# Mutating a helical minibinder against a bacterial MOSC domain-containing protein

The target, a bacterial MOSC domain-containing protein or one domain of it: MSHLINIMYKPKNAQPTNGGYTRIPLQTAQLIAGHGIEGDTKGGGATRHLNIMSVEIQNALAQEGFQTQPGQLGEQLIIEGLDVNTLPAGTHLQIGEQALVEIVEPRTGCAIFERHQDKQRQEASGRLGMIAKVITGGAIALGDTVSVIR

The starting binder, 73 residues long: NPLLIQLNFWMMQIMSALRSIRASGRESPRQRRIREALERRLPELKRQVAAERRRIRRRAAAGDPEAAAAARR

The binder's first helix lay against a target helix bearing Asn59, Ala62 and Gln63, and reached the loop at Thr68 and Pro70. Its second helix crossed the target's strand residues His3 and Glu80 and the loop at Gly143.

All structures here were computed, and every statement about binding is a prediction from a modeled interface, with nothing measured. Each design added the binder mutations in its heading to the parent sequence, the best one so far.

## Arginine in place of Gln6, phenylalanine in place of Ala37, arginine in place of Glu44

This design ranked better than the start and became the parent sequence. In the first helix, Arg6 kept hydrogen bonding to the target's Asn59 and also reached Gln58 and the backbone of Thr68. In the second, Ala37 had touched only target His3, whereas the phenylalanine ring also covered Ile5, Leu142 and Gly143. Arg44 hardly met the target, but the swap removed a negative charge beside target Glu80. Any of these mutations could have helped.

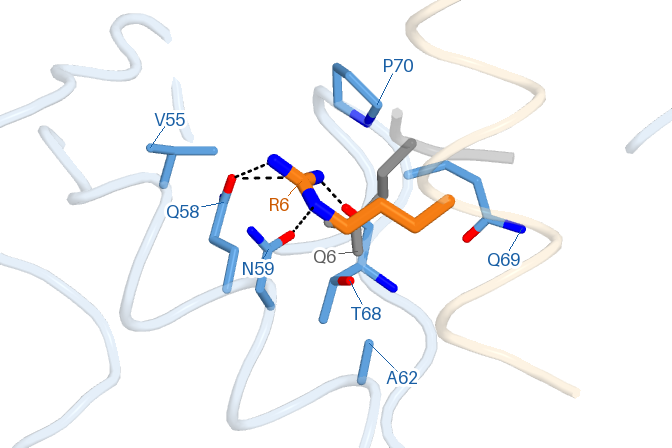
Arginine in place of Gln6 near target Gln58, Asn59 and Thr68, with the old side chain gray, the new one orange and target residues blue. Throughout, dashed lines are the polar contacts of just the one model drawn; the text follows the consensus of the predictions, so the two can differ.

## Tyrosine in place of Arg6, leucine in place of Phe9, methionine in place of Phe37

Predicted binding was far worse, and the binder could not be placed reliably. The mutations removed Arg6's hydrogen-bonding tip, the Phe9 ring from target Tyr21, Gln69 and Pro70, and the Phe37 ring, so the cause could not be narrowed down.

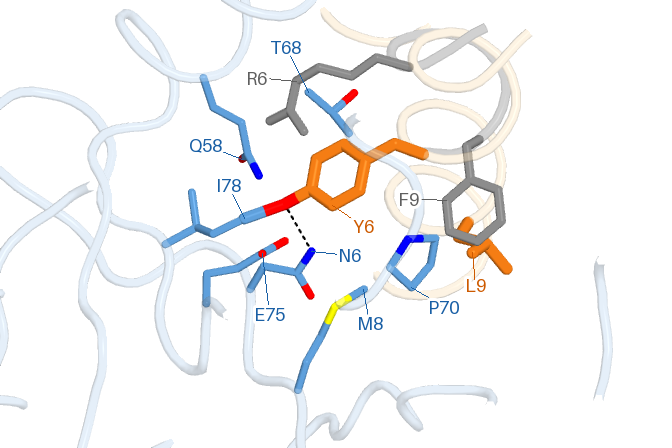
Tyrosine in place of Arg6 and leucine in place of Phe9, near target Gln58, Thr68 and Pro70.

## Isoleucine in place of Pro2, leucine in place of Phe9, leucine in place of Phe37

The design ranked far worse, with no dependable pose even though Arg6 remained. Pro2 had rested on target Ala62 and Gly65. Leucine is hydrophobic but lacks a broad, flat face, which may have mattered at position 9 or 37.

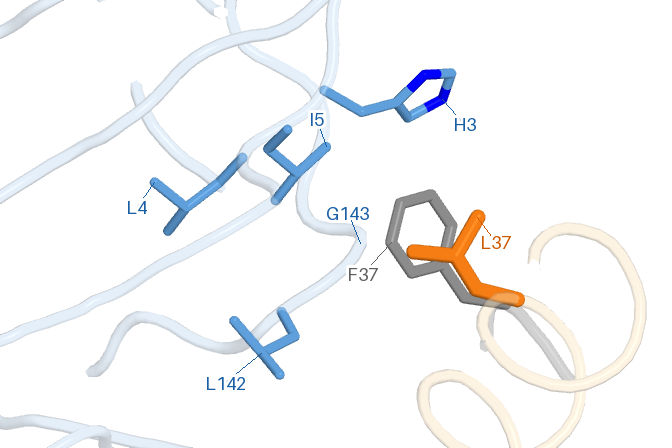
Leucine in place of Phe37, overlaid on the parent pose near target His3, Ile5 and Leu142.

## Phenylalanine in place of Leu3, tyrosine in place of Arg30, tyrosine in place of Phe37

This combination was predicted to bind far worse. Phe3 kept leucine's partners, while position 30 traded target Thr28 and Ala141 for Glu97 and Asp144. Tyr37 hydrogen bonded to target Glu80 but lost Ile5 and Leu142, so its hydroxyl may have drawn the ring off the hydrophobic patch.

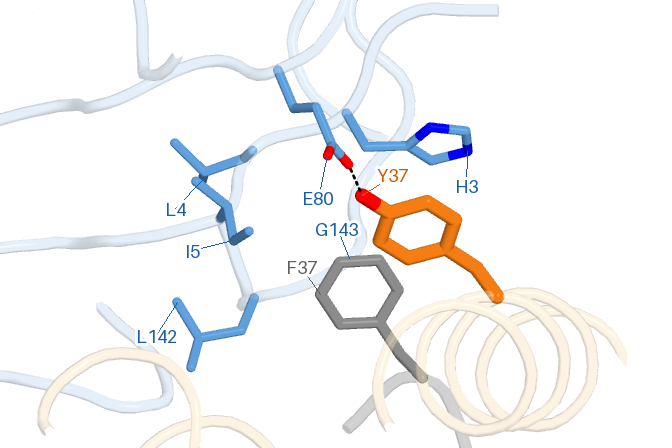
Tyrosine in place of Phe37 near target His3, Ile5, Glu80 and Leu142.

## Alanine in place of Gln13, tyrosine in place of Arg30, leucine in place of Phe37, proline in place of Glu52

The result ranked far worse, and its placement was uncertain. Alanine could not reproduce Gln13's hydrogen bond to target Asn6, and the Phe37 ring was gone again. Proline, which lacks a backbone NH, may also have disrupted the second helix.

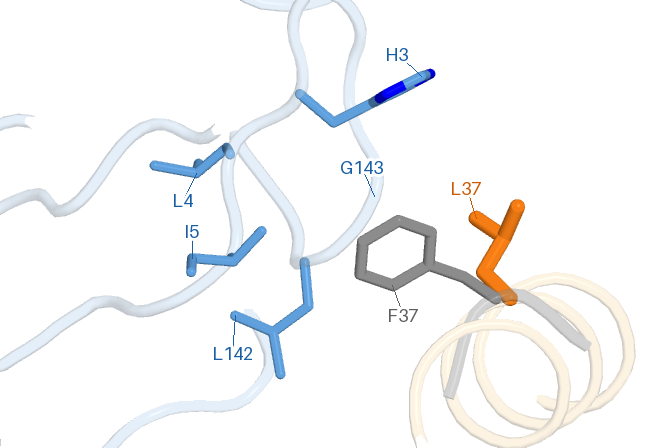
Leucine in place of Phe37, superimposed on the parent pose beside target His3, Ile5 and Gly143.

## Phenylalanine in place of Leu3, methionine in place of Ala17, phenylalanine in place of Leu38

These mutations ranked far worse. Phe3 lost leucine's contact with target Gln63, Met17 lay on Gln27 as alanine had, and Phe38 pressed more closely on Leu142. The binder's Gln13 lost its hydrogen bond and Ile21 left target Gln27. Added bulk may have unsettled the fit, though these modest shifts did not clearly explain the drop.

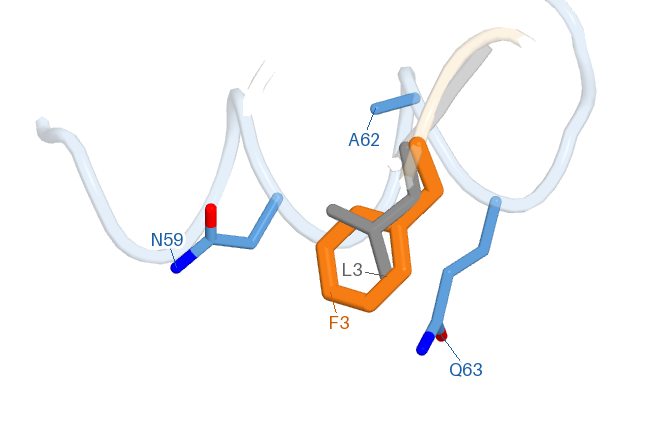
Phenylalanine in place of Leu3 near target Asn59, Ala62 and Gln63.

## Isoleucine in place of Phe9, lysine in place of Arg41

This pair was predicted to bind better, and both mutations were carried forward. Lys41 preserved the salt bridge to target Glu80. Ile9 kept target Gln69 but gave up Tyr21 and Pro70, and Arg6 lost its hydrogen bond to Asn59. The contacts did not explain the gain, but position 9 evidently needed no ring.

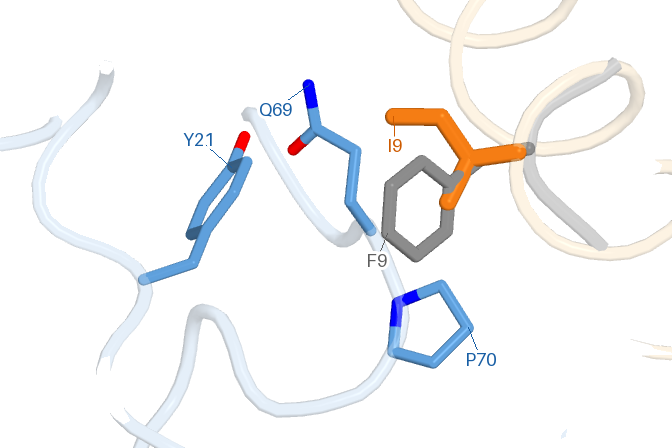
Isoleucine in place of Phe9 near target Tyr21, Gln69 and Pro70.

## Phenylalanine in place of Leu3, alanine in place of Trp10, leucine in place of Gln13, arginine in place of Ala68

The design ranked better and became the new parent sequence. Leu13 exchanged glutamine's hydrogen bond for packing on target Pro25 alongside Pro70, nonpolar rings that suit leucine. Ala10 gave up tryptophan's contact with target Ile5, and Phe3 kept leucine's partners. Position 68, in the third helix, still made no lasting contact.

Meanwhile, Arg6 regained its bond to target Asn59 and added packing on Ala62 and Pro70. Removing the bulky tryptophan may have let the first helix settle, although no design tested that alone.

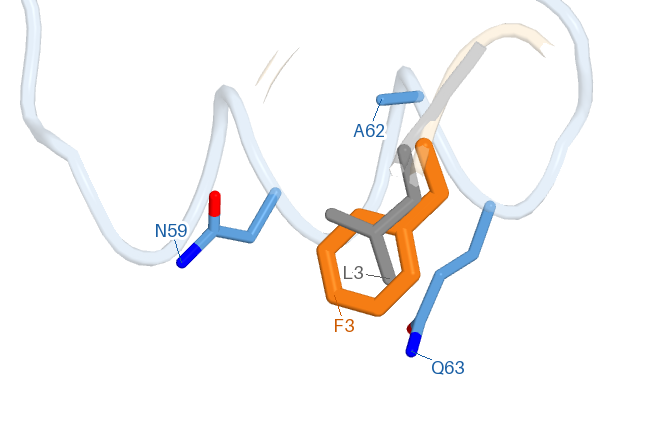
Phenylalanine in place of Leu3 beside target Asn59, Ala62 and Gln63.

## Asparagine in place of Arg6, glutamine in place of Leu13, arginine in place of Lys41

Binding was predicted to be far worse. The shorter Asn6 hydrogen bonded to the target's Thr68 and Gln69 but no longer reached Gln58 or Asn59. Gln13 recovered its bond to target Asn6 at the expense of the proline packing, and Arg41 kept the salt bridge. Arginine's ability to span the target's helix and loop was a plausible loss.

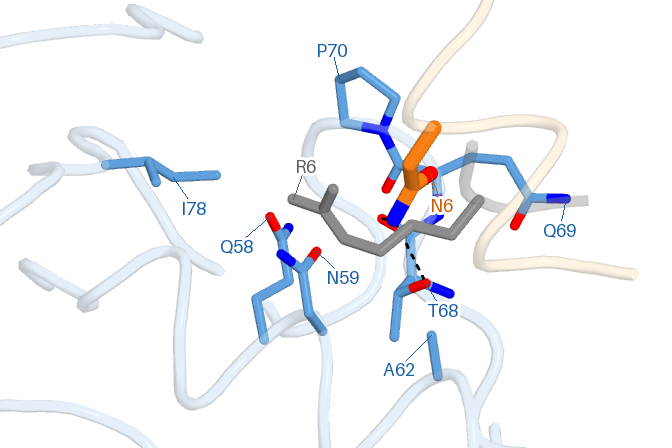
Asparagine in place of Arg6 near target Gln58, Asn59, Thr68 and Gln69.

## Glutamate in place of Arg6, phenylalanine in place of Leu13, leucine in place of Phe37

This design ranked far worse and yielded no trustworthy complex. Glutamate cannot donate the hydrogen bonds that Arg6 had offered the target, including one to Thr68's backbone. Extra bulk at 13 and the missing ring at 37 were also possible causes.

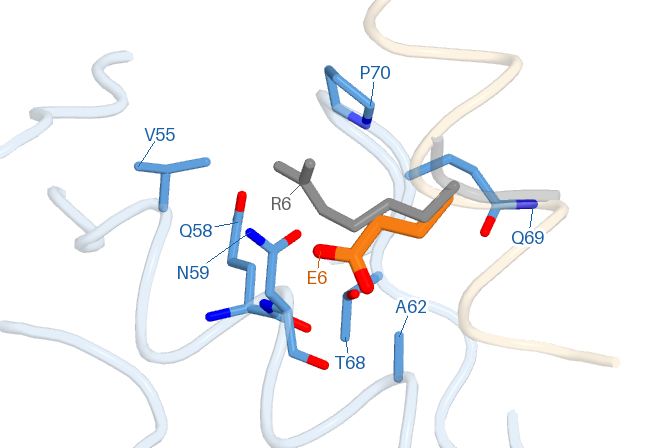
Glutamate in place of Arg6, overlaid on the parent pose near target Gln58, Asn59 and Thr68.

## Valine in place of Arg6, valine in place of Phe37

The double mutant was predicted to bind far worse, with its position unresolved. Valine is short and favors helices poorly, so it probably neither bridged target Gln58 and Thr68 nor covered the patch around Ile5.

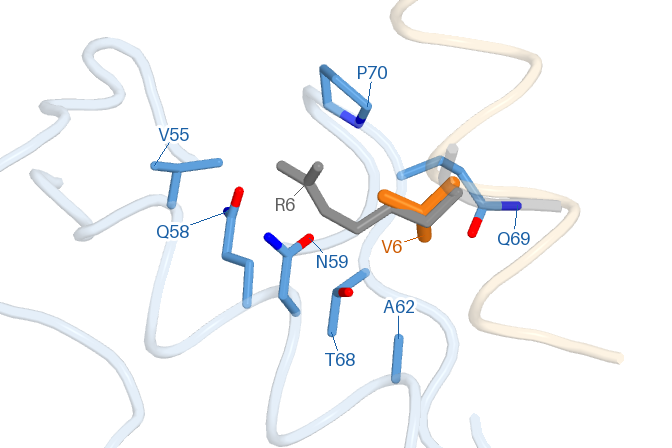
Valine in place of Arg6, superimposed on the parent pose near target Gln58, Thr68 and Pro70.

## Glutamine in place of Arg6, tyrosine in place of Leu7, glutamine in place of Ser20, serine in place of Pro65

The design ranked far worse, and the binder shifted. Gln6 only grazed the target, while Tyr7 took over contact with target Gln69 and Pro70, and Phe3 left Asn59 and Ala62. Gln20 gained a hydrogen bond to target Gln27, and position 65 stayed out of contact. The new interactions apparently did not compensate for those lost.

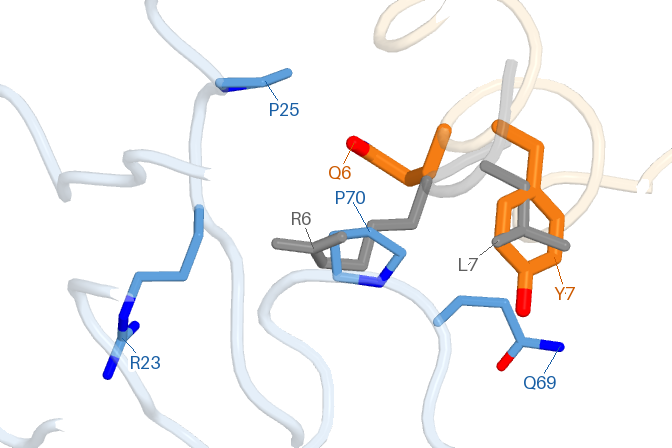
Glutamine in place of Arg6 and tyrosine in place of Leu7 near target Pro25, Gln69 and Pro70, with the parent overlaid on the new pose.

## Serine in place of Phe3, glutamine in place of Phe37, tyrosine in place of Lys41

Predicted binding became far worse, and no reliable pose emerged. Polar side chains replaced both phenylalanines, probably weakening packing on both helices, and neutral tyrosine could not form Lys41's salt bridge to target Glu80.

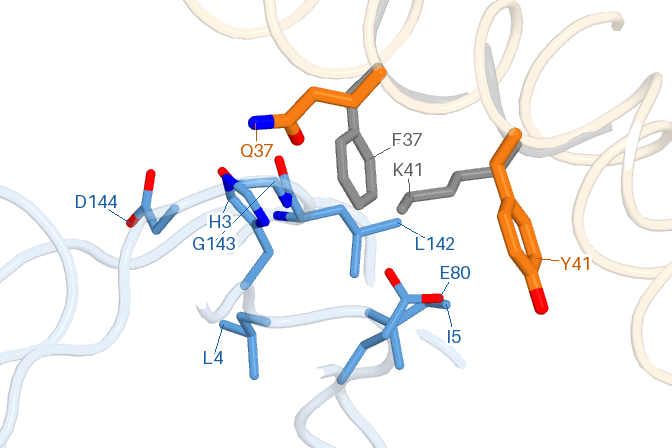
Glutamine in place of Phe37 and tyrosine in place of Lys41, overlaid on the parent pose near target Ile5, Glu80 and Leu142.

## Leucine in place of Pro2, asparagine in place of Phe3, asparagine in place of Ser20, aspartate in place of Ile34

This set ranked far worse, without a credible placement. Ile34 had nestled against target Gln27, Ala141 and Leu142, a largely nonpolar spot where burying a charge would probably be costly. Asn3 also removed the ring from the target's helix.

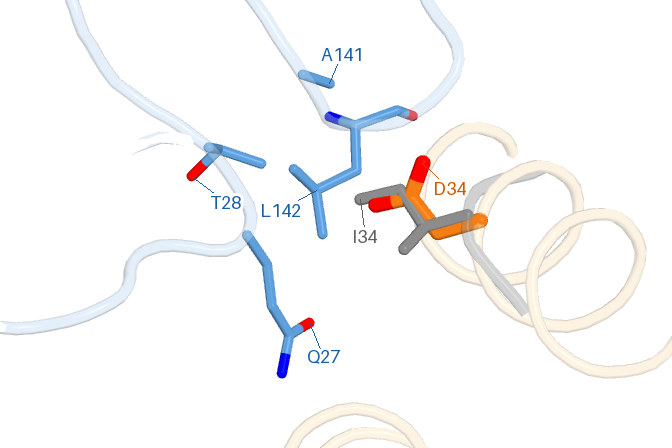
Aspartate in place of Ile34, superimposed on the parent pose near target Gln27, Ala141 and Leu142.

## Methionine in place of Arg6, phenylalanine in place of Leu7, leucine in place of Ile21, tyrosine in place of Arg44

The design was predicted to bind far worse and could not be positioned with confidence. Methionine is long but lacks arginine's hydrogen bond donors. In the parent sequence, Arg44 had come to form a salt bridge with target Glu80, which tyrosine could not replace.

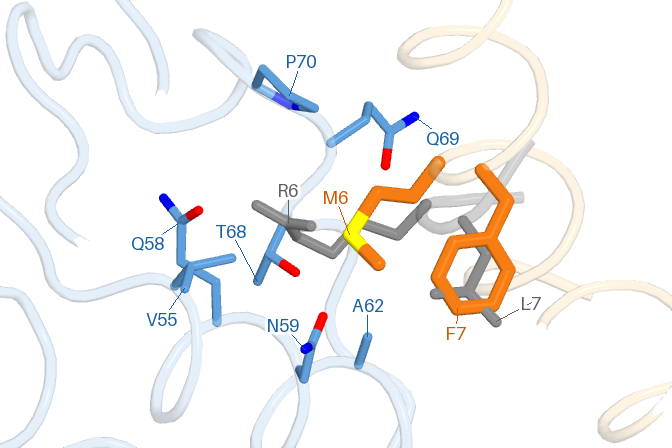
Methionine in place of Arg6 and phenylalanine in place of Leu7, overlaid on the parent pose near target Gln58, Asn59 and Thr68.

## Methionine in place of Arg6, leucine in place of Ile21, lysine in place of Arg33, threonine in place of Phe37

The ranking was far worse, and the pose was uncertain. Arg33 had made no lasting contact, and leucine was a conservative substitute for Ile21 beside target Gln27. Losing Arg6's hydrogen bonds and Phe37's packing seemed the likelier cause.

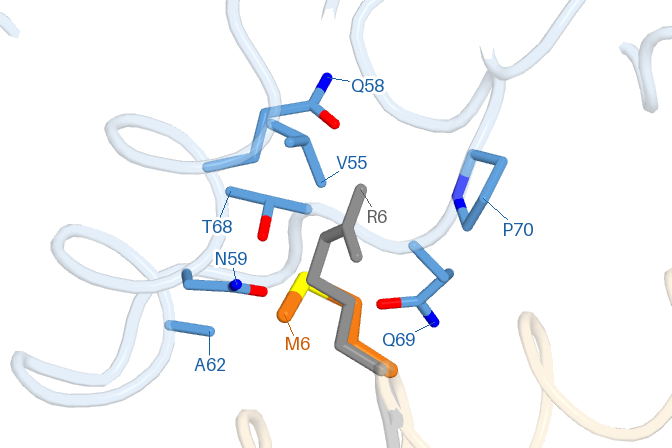
Methionine in place of Arg6, superimposed on the parent pose near target Gln58, Asn59 and Thr68.

## Phenylalanine in place of Leu7, glutamine in place of Arg30, methionine in place of Arg33, methionine in place of Phe37

This design ranked far worse and gave no convincing complex. Leu7 and Arg33 had contributed little contact, and Arg30 had leaned on target Thr28. Phe37 had the broadest footprint of the four, and flexible methionine may have been a poor substitute for its rigid ring.

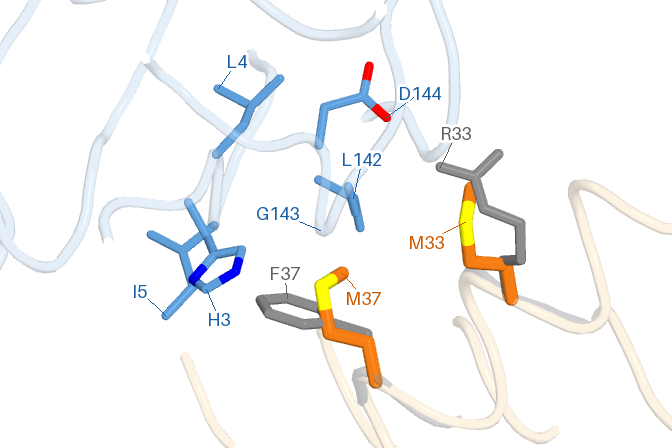
Methionine in place of both Phe37 and Arg33, overlaid on the parent pose near target His3, Ile5, Leu142 and Asp144.

## Valine in place of Phe3, phenylalanine in place of Leu13, methionine in place of Leu38

These mutations were predicted to bind worse. Val3 lost target Asn59, Phe13 added Met8 to the proline contacts, and Met38 stayed on Leu142. The binder's Arg6 lost packing on target Ala62 and Pro70 and a hydrogen bond to Thr68, suggesting that the first helix sat less snugly.

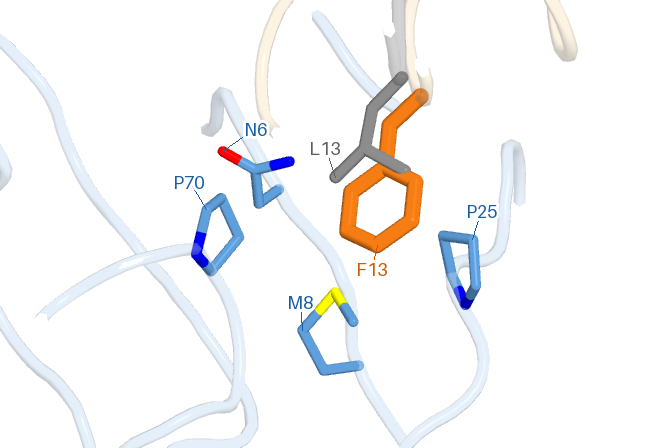
Phenylalanine in place of Leu13 near target Met8, Pro25 and Pro70.

## What the predictions favor

The best design was the eighth, which ranked far better than the start and had a confidently predicted interface. Its mutations were Phe3, Arg6, Ile9, Ala10, Leu13, Phe37, Lys41, Arg44 and Arg68.

Its sequence: NPFLIRLNIAMMLIMSALRSIRASGRESPRQRRIREFLERKLPRLKRQVAAERRRIRRRAAAGDPEARAAARR

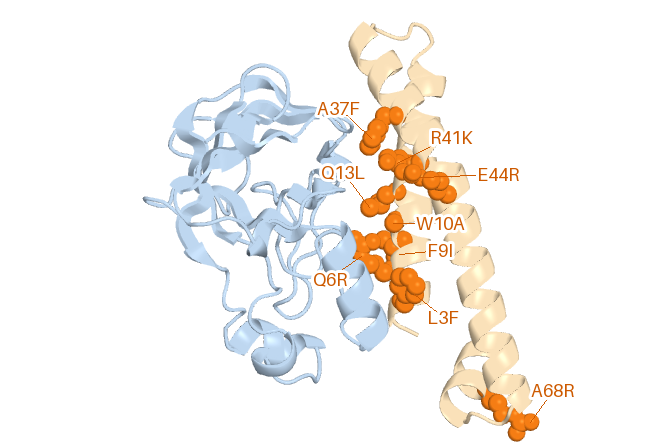
The final complex, with the target pale blue, the binder pale orange and side chains that differ from the start as orange spheres.

On the binder's first helix, the predictions favored arginine at 6, a long hydrogen bond donor linking target Gln58 and Asn59 to the Thr68 loop. Around it they favored phenylalanine at 3 against target Asn59, Ala62 and Gln63, isoleucine at 9, a small residue at 10, and leucine at 13 against Pro25 and Pro70.

On the second helix, they favored phenylalanine at 37 over target His3, Ile5, Leu142 and Gly143. Hydrophobic residues at 34 and 38 met target Leu142, and positive charges at 41 and 44 paired with Glu80.

Every design that replaced Arg6 or Phe37 ranked far worse, even with a substitute as similar as tyrosine at 37. Because mutations always came in groups, each preference remains an inference. The predictions argue against disturbing those two residues, placing polar or charged side chains at 3 or 34, or removing the positive charges facing target Glu80.